The target is cyclic pyranopterin monophosphate synthase, from bacteria.

Target sequence: MIEELSHLDTEGRAKMVDVSFKEPTCREASAQASLEMSEELLELVKLNKIAKGDIFSVSKCAGIMAAKQTSMLIPLCHQIPLDKVELDFQIENNRIVIKTFARAYSKTGVEMEALTAASIAALTIYDMCKAVDKSIIISEIKLLKKAGGKSGEFFRENLSR

Starting minibinder: GLTSPMQARTLERLTEATAESMPGDPAARARMDELIDIVRNTDDPDEQARSYQEFLDLAIEFL

In silico complex, binder last:
């Protein structure tokens, strides 16, 4: 059976998916974004984390806000009251890794909310650091995990990329 | 004071973003208002930084 693009009507025009017949279930998703930056900038971020912490704290706020505003930014997404949004920030070899998690009791999955949170948190770090180094690269934004929907589960750990 | 343009905008945006959830916790609202006042008006850099971080932590709870 050939899968169809769910956000298009029979004339190829954009449409929201009708979920009126679905029952809500517990939906979870995790996503990741990465920022590559110079060793010098990473050291400044580490010092900020110890002394003030406002780079990651502001970015966490931005990510939570973005997750809740996903349907306002991505027009075909349904509005989902989120029960939980978490962001974790790790400093690794010459990069910052942002991992996000979203949970809701809803008729649609929350993978877009997790991805949006990661995306906007990454952009917020970029914005706060760009005066020091504009060569920052947001190198990847990807889904890590999705569970609870009738279309099955997704686990990136089972893939080579 | 010591408030940067970025901090000033963040104070405004997070106050707006938490406005709907905060009425259920008047003590948290009062503390948030107190922290905003400290961040805007203190001349002590250490007090400013601590109060700004506490404001962010509180906002995270109510986002």
């Amino acid at each position: 059976m050939i899968e169809e693009l769910s956000h298009l009507d029979t004339e190829g025009r954009a449409k929201m998916v009708d979920v009126s017949f679905k029952e809500p279930t517990c939906r979870e998703a995790s996503a990741q974004a990465s920022l590559e930056m110079s060793e010098e900038l990473l050291e400044l971020v580490k010092l900020n984390k110890i002394a003030k912490g406002d780079i990651f704290s502001v970015s966490k706020c931005a990510g939570i806000m973005a997750a809740k505003q996903t349907s306002m930014l991505i027009p075909l997404c349904h509005q989902i009251p989120l029960d939980k949004v978490e962001l974790d920030f790790q400093i690794e070899n010459n990069r910052i890794v942002i991992k996000t998690f979203a949970r809701a009791y809803s008729k649609t999955g929350v993978e877009m909310e997790a991805l949006t949170a990661a995306s906007i948190a990454a952009l917020t770090i970029y914005d706060m650091c760009k005066a020091v180094d504009k060569s920052i690269i947001i190198s990847e934004i990807k889904l890590l995990k999705k569970a609870g929907g009738k279309s099955g589960e997704f686990f990136r750990e089972n893939l080579s990329r | 004071g010591l408030t940067s343009p970025m901090q000033a905008r963040t104070l405004e945006r997070l106050t707006e973003a938490t406005a709907e959830s905060m009425p259920g916790d008047p003590a948290a609202r009062a503390r948030m208002d107190e922290l905003i006042d400290i961040v805007r008006n203190t001349d002590d850099p250490d007090e400013q930084a601590r109060s700004y971080q506490e404001f962010l932590d509180l906002a995270i709870e109510f986002l």

Nothing here has been measured: the structures and the effects on binding all come from computational prediction.

What happens if the binder's Ala17 goes to Val, Tyr52 to Leu and Gln53 to Asn? The result is a large predicted loss, with no reliable placement on the target. In the starting design, these residues meet the target's Met65, Asp54 and Ser57, respectively. Asn may be too short to keep Gln53's hydrogen bond, but any of the changes could be responsible.

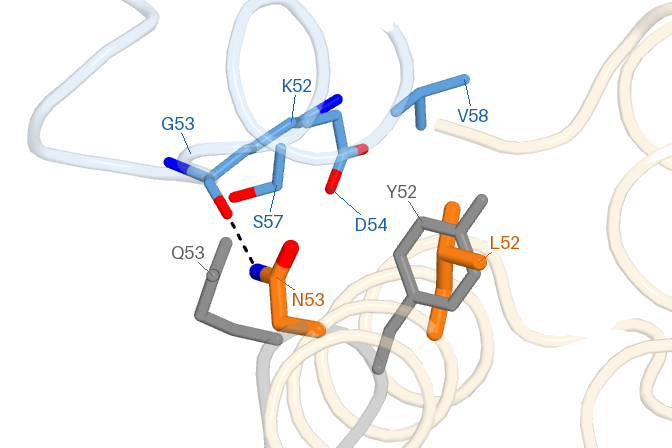
Gln53 to Asn and Tyr52 to Leu near the target's Asp54 and Ser57, with old side chains gray, new ones orange and target residues blue. Only one of the repeated predictions is pictured each time, with dashes for its possible hydrogen bonds; the discussion ignores those that don't recur across predictions.

How about Leu14 to Val, Glu34 to Arg and Gln48 to Asn? This variant is predicted to bind more tightly and becomes the best design so far. Val14, in the first helix, rests against the target's Cys61 as Leu did, while positions 34 and 48 make no lasting contact. The smaller side chain may fit more comfortably, though the contacts leave the gain unexplained.

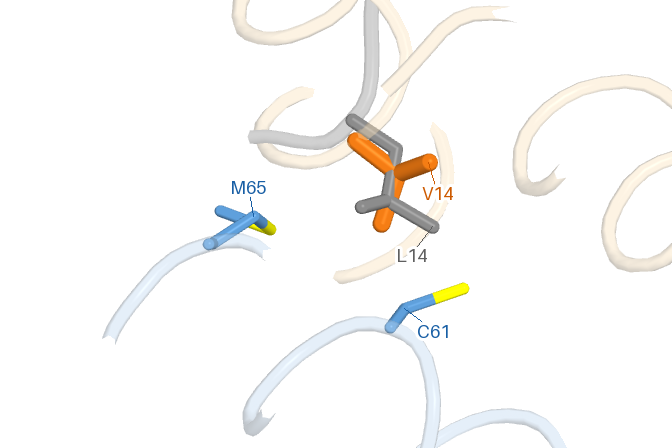
Leu14 to Val beside the target's Cys61 and Met65.

What do Thr15 to Ser, Asp46 to Glu and Tyr52 to Phe do? Predicted binding is essentially unchanged, so the changes are dropped. Without Tyr's hydroxyl, the ring at position 52 in the third helix still lies against the target's Asp54 and also meets its nonpolar Val58. Positions 15 and 46 stay out of the interface.

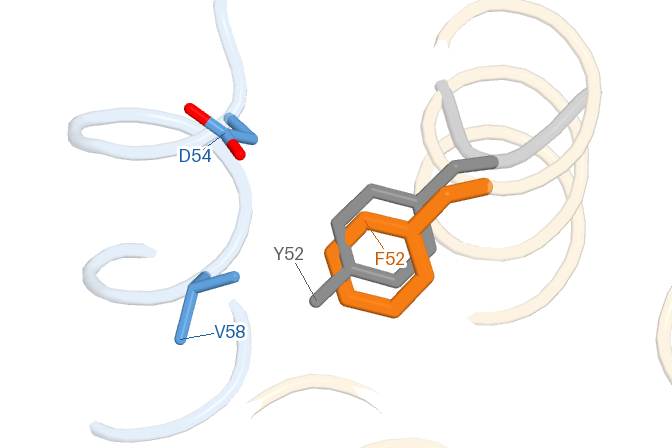
Tyr52 to Phe with the target's Asp54 and Val58.

And Thr10 to Val, together with Thr15 to Ser and Tyr52 to Phe? These give a predicted gain, and all are carried forward. Thr10 only grazed the target's Val58, whereas Val, with a methyl in place of the hydroxyl, settles against it. Phe52 again reaches that residue, and the binder's Ile60 picks up the target's Ile64. Better nonpolar cover for Val58 is a plausible cause, although this variant also differs from the previous one in keeping Asp46.

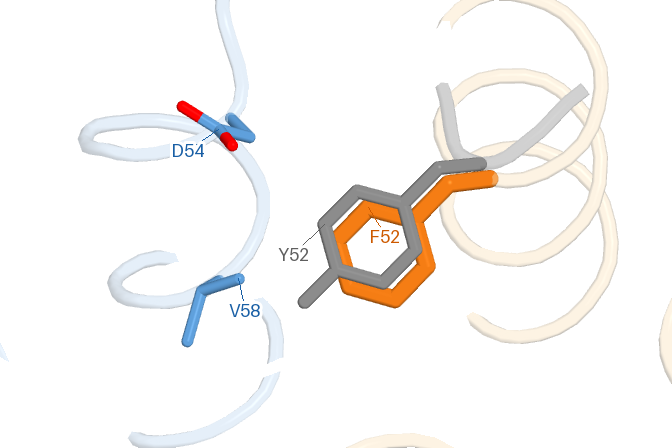
Tyr52 to Phe next to the target's Asp54 and Val58.

What comes of Phe52 to Gln, Gln53 to Asn and Leu56 to Asp? Binding is predicted to be far weaker, and no dependable complex emerges. Phe52 and Leu56 both covered the target's Val58, and Gln53 hydrogen-bonded to its Ser57. Polar replacements probably suit Val58 poorly, especially Asp, whose charge is costly to bury.

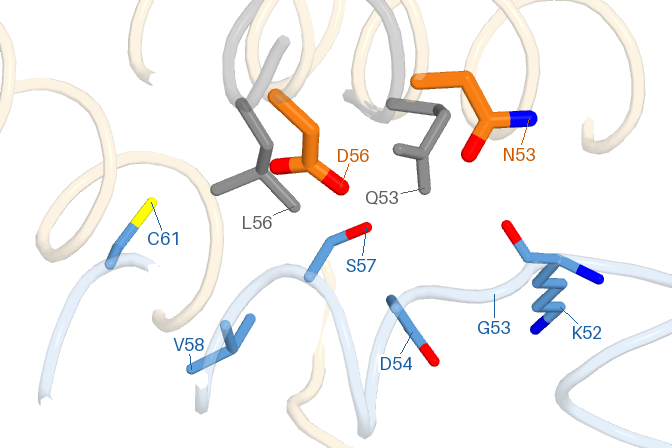
Leu56 to Asp and Gln53 to Asn, overlaid on the earlier design's pose near the target's Ser57 and Val58.

What about Thr3 to Ile, Leu11 to Ile and Pro23 to Lys? The variant is predicted to bind more tightly and takes over as the best design so far. None of these positions touches the target consistently, before or after, so contacts do not explain it. Removing a proline from the end of the first helix might help the binder's own fold, but that is a guess.

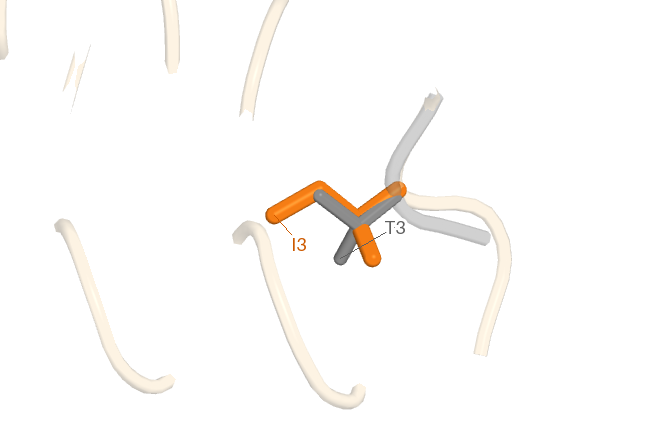
Thr3 to Ile, with no target residue near enough to draw.

How does the design respond to Gln53 to Ser, Ile60 to Leu and Leu63 to Gly? With a large predicted loss, and a position on the target that is now uncertain. Ile60 lay against the target's Lys60, Cys61 and Ile64. Leu63, at the binder's tail, covered the target's Cys61, Ile64 and Met65 while its backbone hydrogen-bonded to Lys68. Gly has no side chain to fill that space, and Ser may fall short of Gln53's partner.

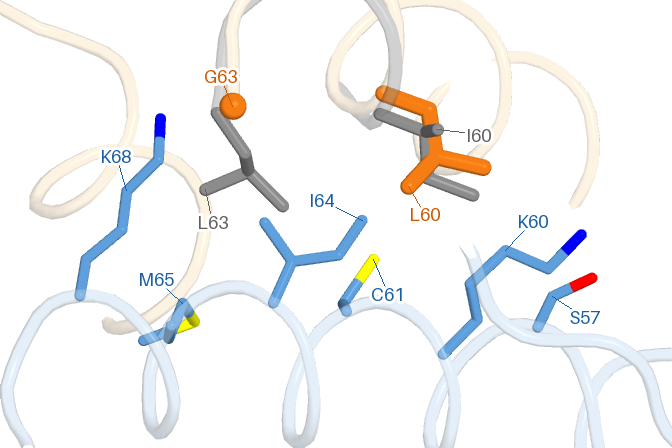
Ile60 to Leu and Leu63 to Gly, overlaid on the earlier design's pose by the target's Cys61, Ile64, Met65 and Lys68.

What follows from Met6 to Phe, Val14 to Ala and Gln53 to Tyr? The variant is predicted to bind much more weakly and finds no convincing place to sit. Met6 touched the target's Met128, Val14 its Cys61 and Gln53 its Ser57. Rigid rings may fit poorly where flexible chains were, and Ala may leave a gap.

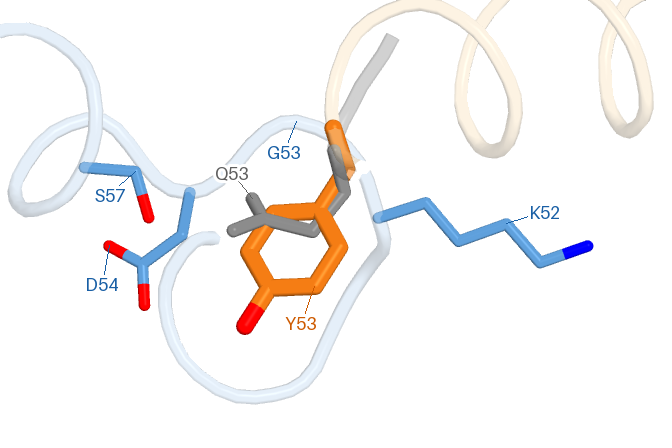
Gln53 to Tyr near the target's Asp54 and Ser57.

What if Arg13 goes to Ser, Phe52 to Gly and Leu56 to Tyr? The predicted loss is large. Tyr56 keeps Leu's contacts with the target's Ser57 and Val58, but Gly52 gives up its Asp54 and Val58, and Ser13 loses Arg's faint touch on its Met65. The binder's Met6 also leaves the target's Met128, suggesting that the missing ring or the bulkier Tyr unsettles the neighborhood.

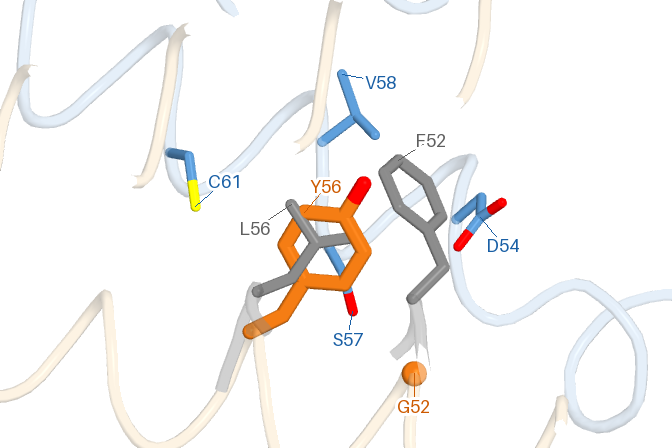
Leu56 to Tyr and Phe52 to Gly around the target's Asp54, Ser57 and Val58.

How do Ala17 to Val, Gln53 to Asn and Ile60 to Tyr fare? Predicted binding falls sharply. Val17 stays on the target's Met65, but Asn53 merely brushes its Gly53, Asp54 and Ser57, with no hydrogen bond. Tyr60 keeps the target's Lys60 and loses its Cys61 and Ile64, perhaps because a long, flat ring cannot nestle where Ile did.

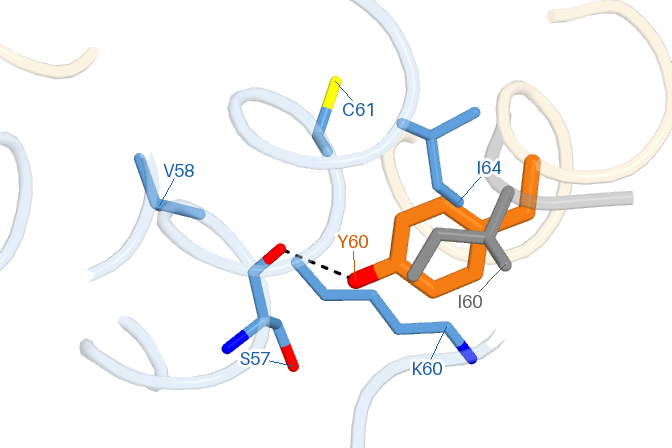
Ile60 to Tyr by the target's Lys60, Cys61 and Ile64.

What is the effect of Val10 to Ile, Phe52 to Lys and Gln53 to Asn? A large predicted loss. Ile10 still meets the target's Val58, but the binder's new Lys52 leaves it and hardly reaches the target's Asp54, despite their opposite charges. Asn53 hydrogen-bonds to the backbone of the target's own Lys52 instead of to Ser57, and the binder's Met6 loses the target's Met128. The new bond apparently cannot make up for all this.

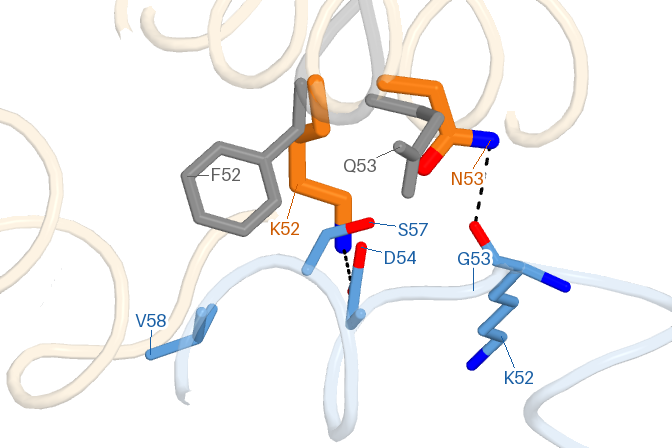
Gln53 to Asn and Phe52 to Lys facing the target's Lys52, Asp54, Ser57 and Val58.

Where do Arg13 to Val, Ala17 to Lys and Leu56 to Ala lead? To much weaker predicted binding. Val13 has no lasting contact, and Lys17 still touches the target's Met65. Ala56 keeps the target's Ser57 but no longer reaches its Val58, and the binder's unchanged Gln53 loses its hydrogen bond. Leu56 may therefore help hold this stretch of helix in place.

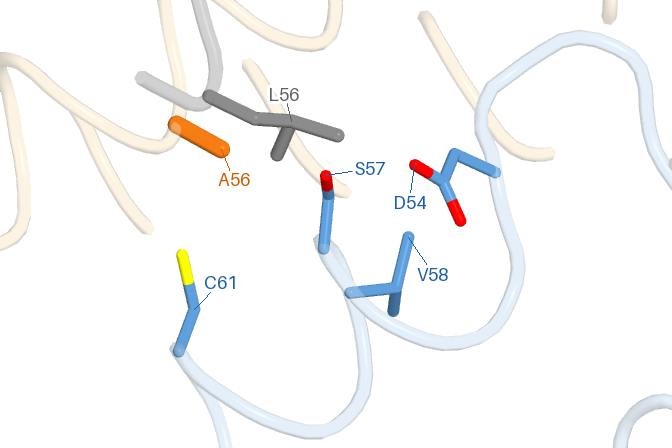
Leu56 to Ala beside the target's Ser57 and Val58.

What about Phe52 to Gln, Leu56 to Asn and Leu63 to Val? This variant is predicted to bind far more weakly, with no trustworthy bound arrangement. Amides replace the nonpolar groups that covered the target's Val58, a likely mismatch even without a charge. Val63 may also be too short to span the target's Cys61, Ile64 and Met65.

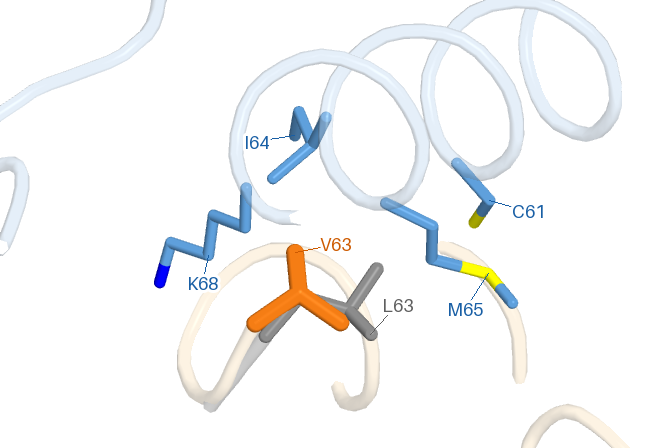
Leu63 to Val, overlaid on the earlier design's pose near the target's Cys61, Ile64 and Met65.

What happens with Arg13 to Tyr, Leu56 to Phe and Leu63 to His? There is a large predicted loss, and the docking becomes unreliable. Arg13 only skimmed the target's Met65, but Leu56 sat against its Ser57 and Val58, and Leu63 against its Cys61, Ile64 and Met65. The rings may crowd these surfaces, and His is more polar than Leu.

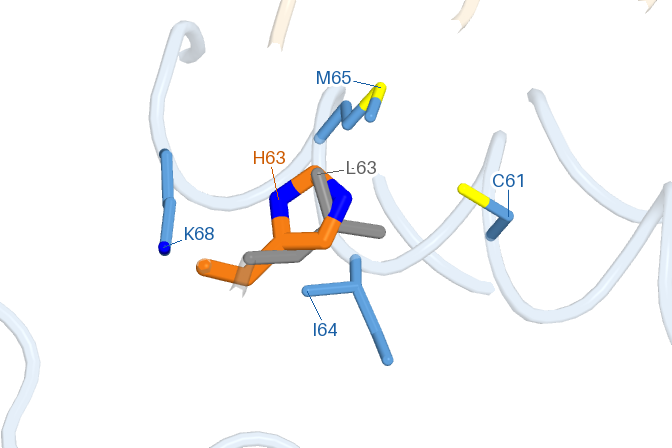
Leu63 to His with the target's Cys61, Ile64, Met65 and Lys68.

And Arg13 to Lys, Val14 to Leu and Gln53 to Leu? Predicted binding drops steeply. Lys13 makes no lasting contact, and Leu14, which undoes an earlier change, still meets the target's Cys61. Leu53 leans on the target's Asp54 but cannot hydrogen-bond to its Ser57. Trading that bond for a greasy group beside a charge probably hurts, even though the binder's Leu2 gains a backbone hydrogen bond to the target's Lys52.

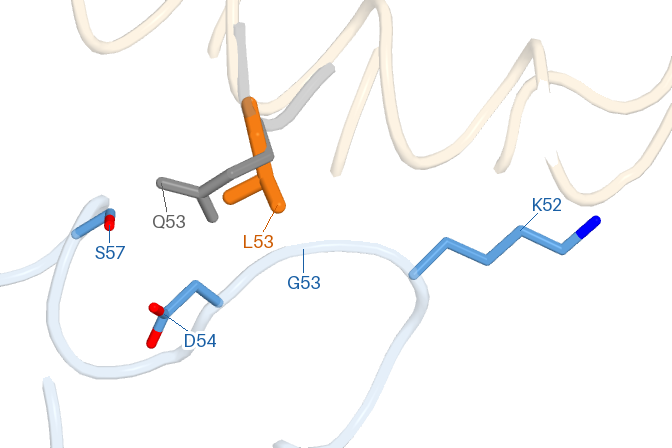
Gln53 to Leu next to the target's Asp54 and Ser57.

What do Val10 to Trp, Phe52 to His and Leu56 to His bring? A large predicted loss, with no credible placement. All the original residues lay against the target's Val58. Trp is probably too bulky there, and the histidines too polar.

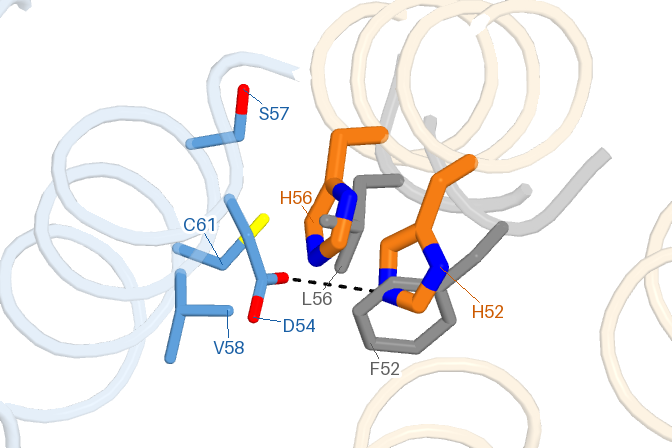
Leu56 to His and Phe52 to His near the target's Asp54, Ser57 and Val58.

The best design overall combines Thr3 to Ile, Thr10 to Val, Leu11 to Ile, Leu14 to Val, Thr15 to Ser, Pro23 to Lys, Glu34 to Arg, Gln48 to Asn and Tyr52 to Phe. It is predicted to bind much more tightly than the start, and its interface is modelled with confidence.

Final sequence: GLISPMQARVIERVSEATAESMKGDPAARARMDRLIDIVRNTDDPDENARSFQEFLDLAIEFL

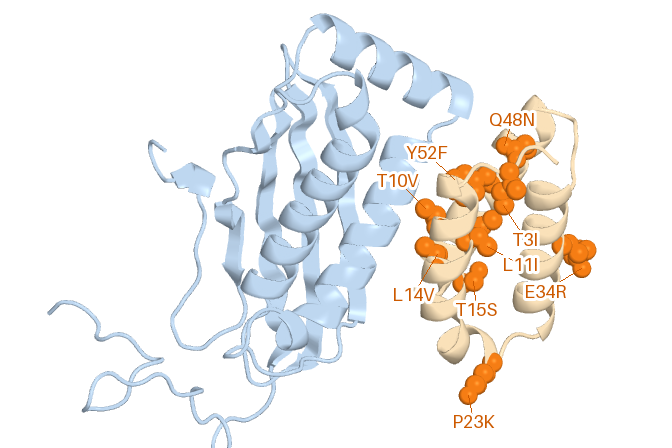
The final complex, with the target pale blue, the binder pale orange and side chains that differ from the start as orange spheres.

Because changes always came in groups, the lessons for single positions are inferences. The predictions favor nonpolar cover for the target's Val58, supplied by the binder's Val10, Phe52 and Leu56. They also favor aliphatic side chains along the target's Cys61, Ile64 and Met65: the binder's compact Val14 and Ala17, branched Ile60, and Leu63, whose backbone hydrogen-bonds to the target's Lys68. The binder's flexible Met6 meets the target's Met128, and Gln53 has the length and polarity to hydrogen-bond to the target's Ser57.

The predictions argue against polar, charged or tiny residues at binder positions 52 and 56, against rings at 56, 60 and 63, and against shortening Leu63. They also favor leaving Gln53 alone, since every variant that replaced it shows a large predicted loss.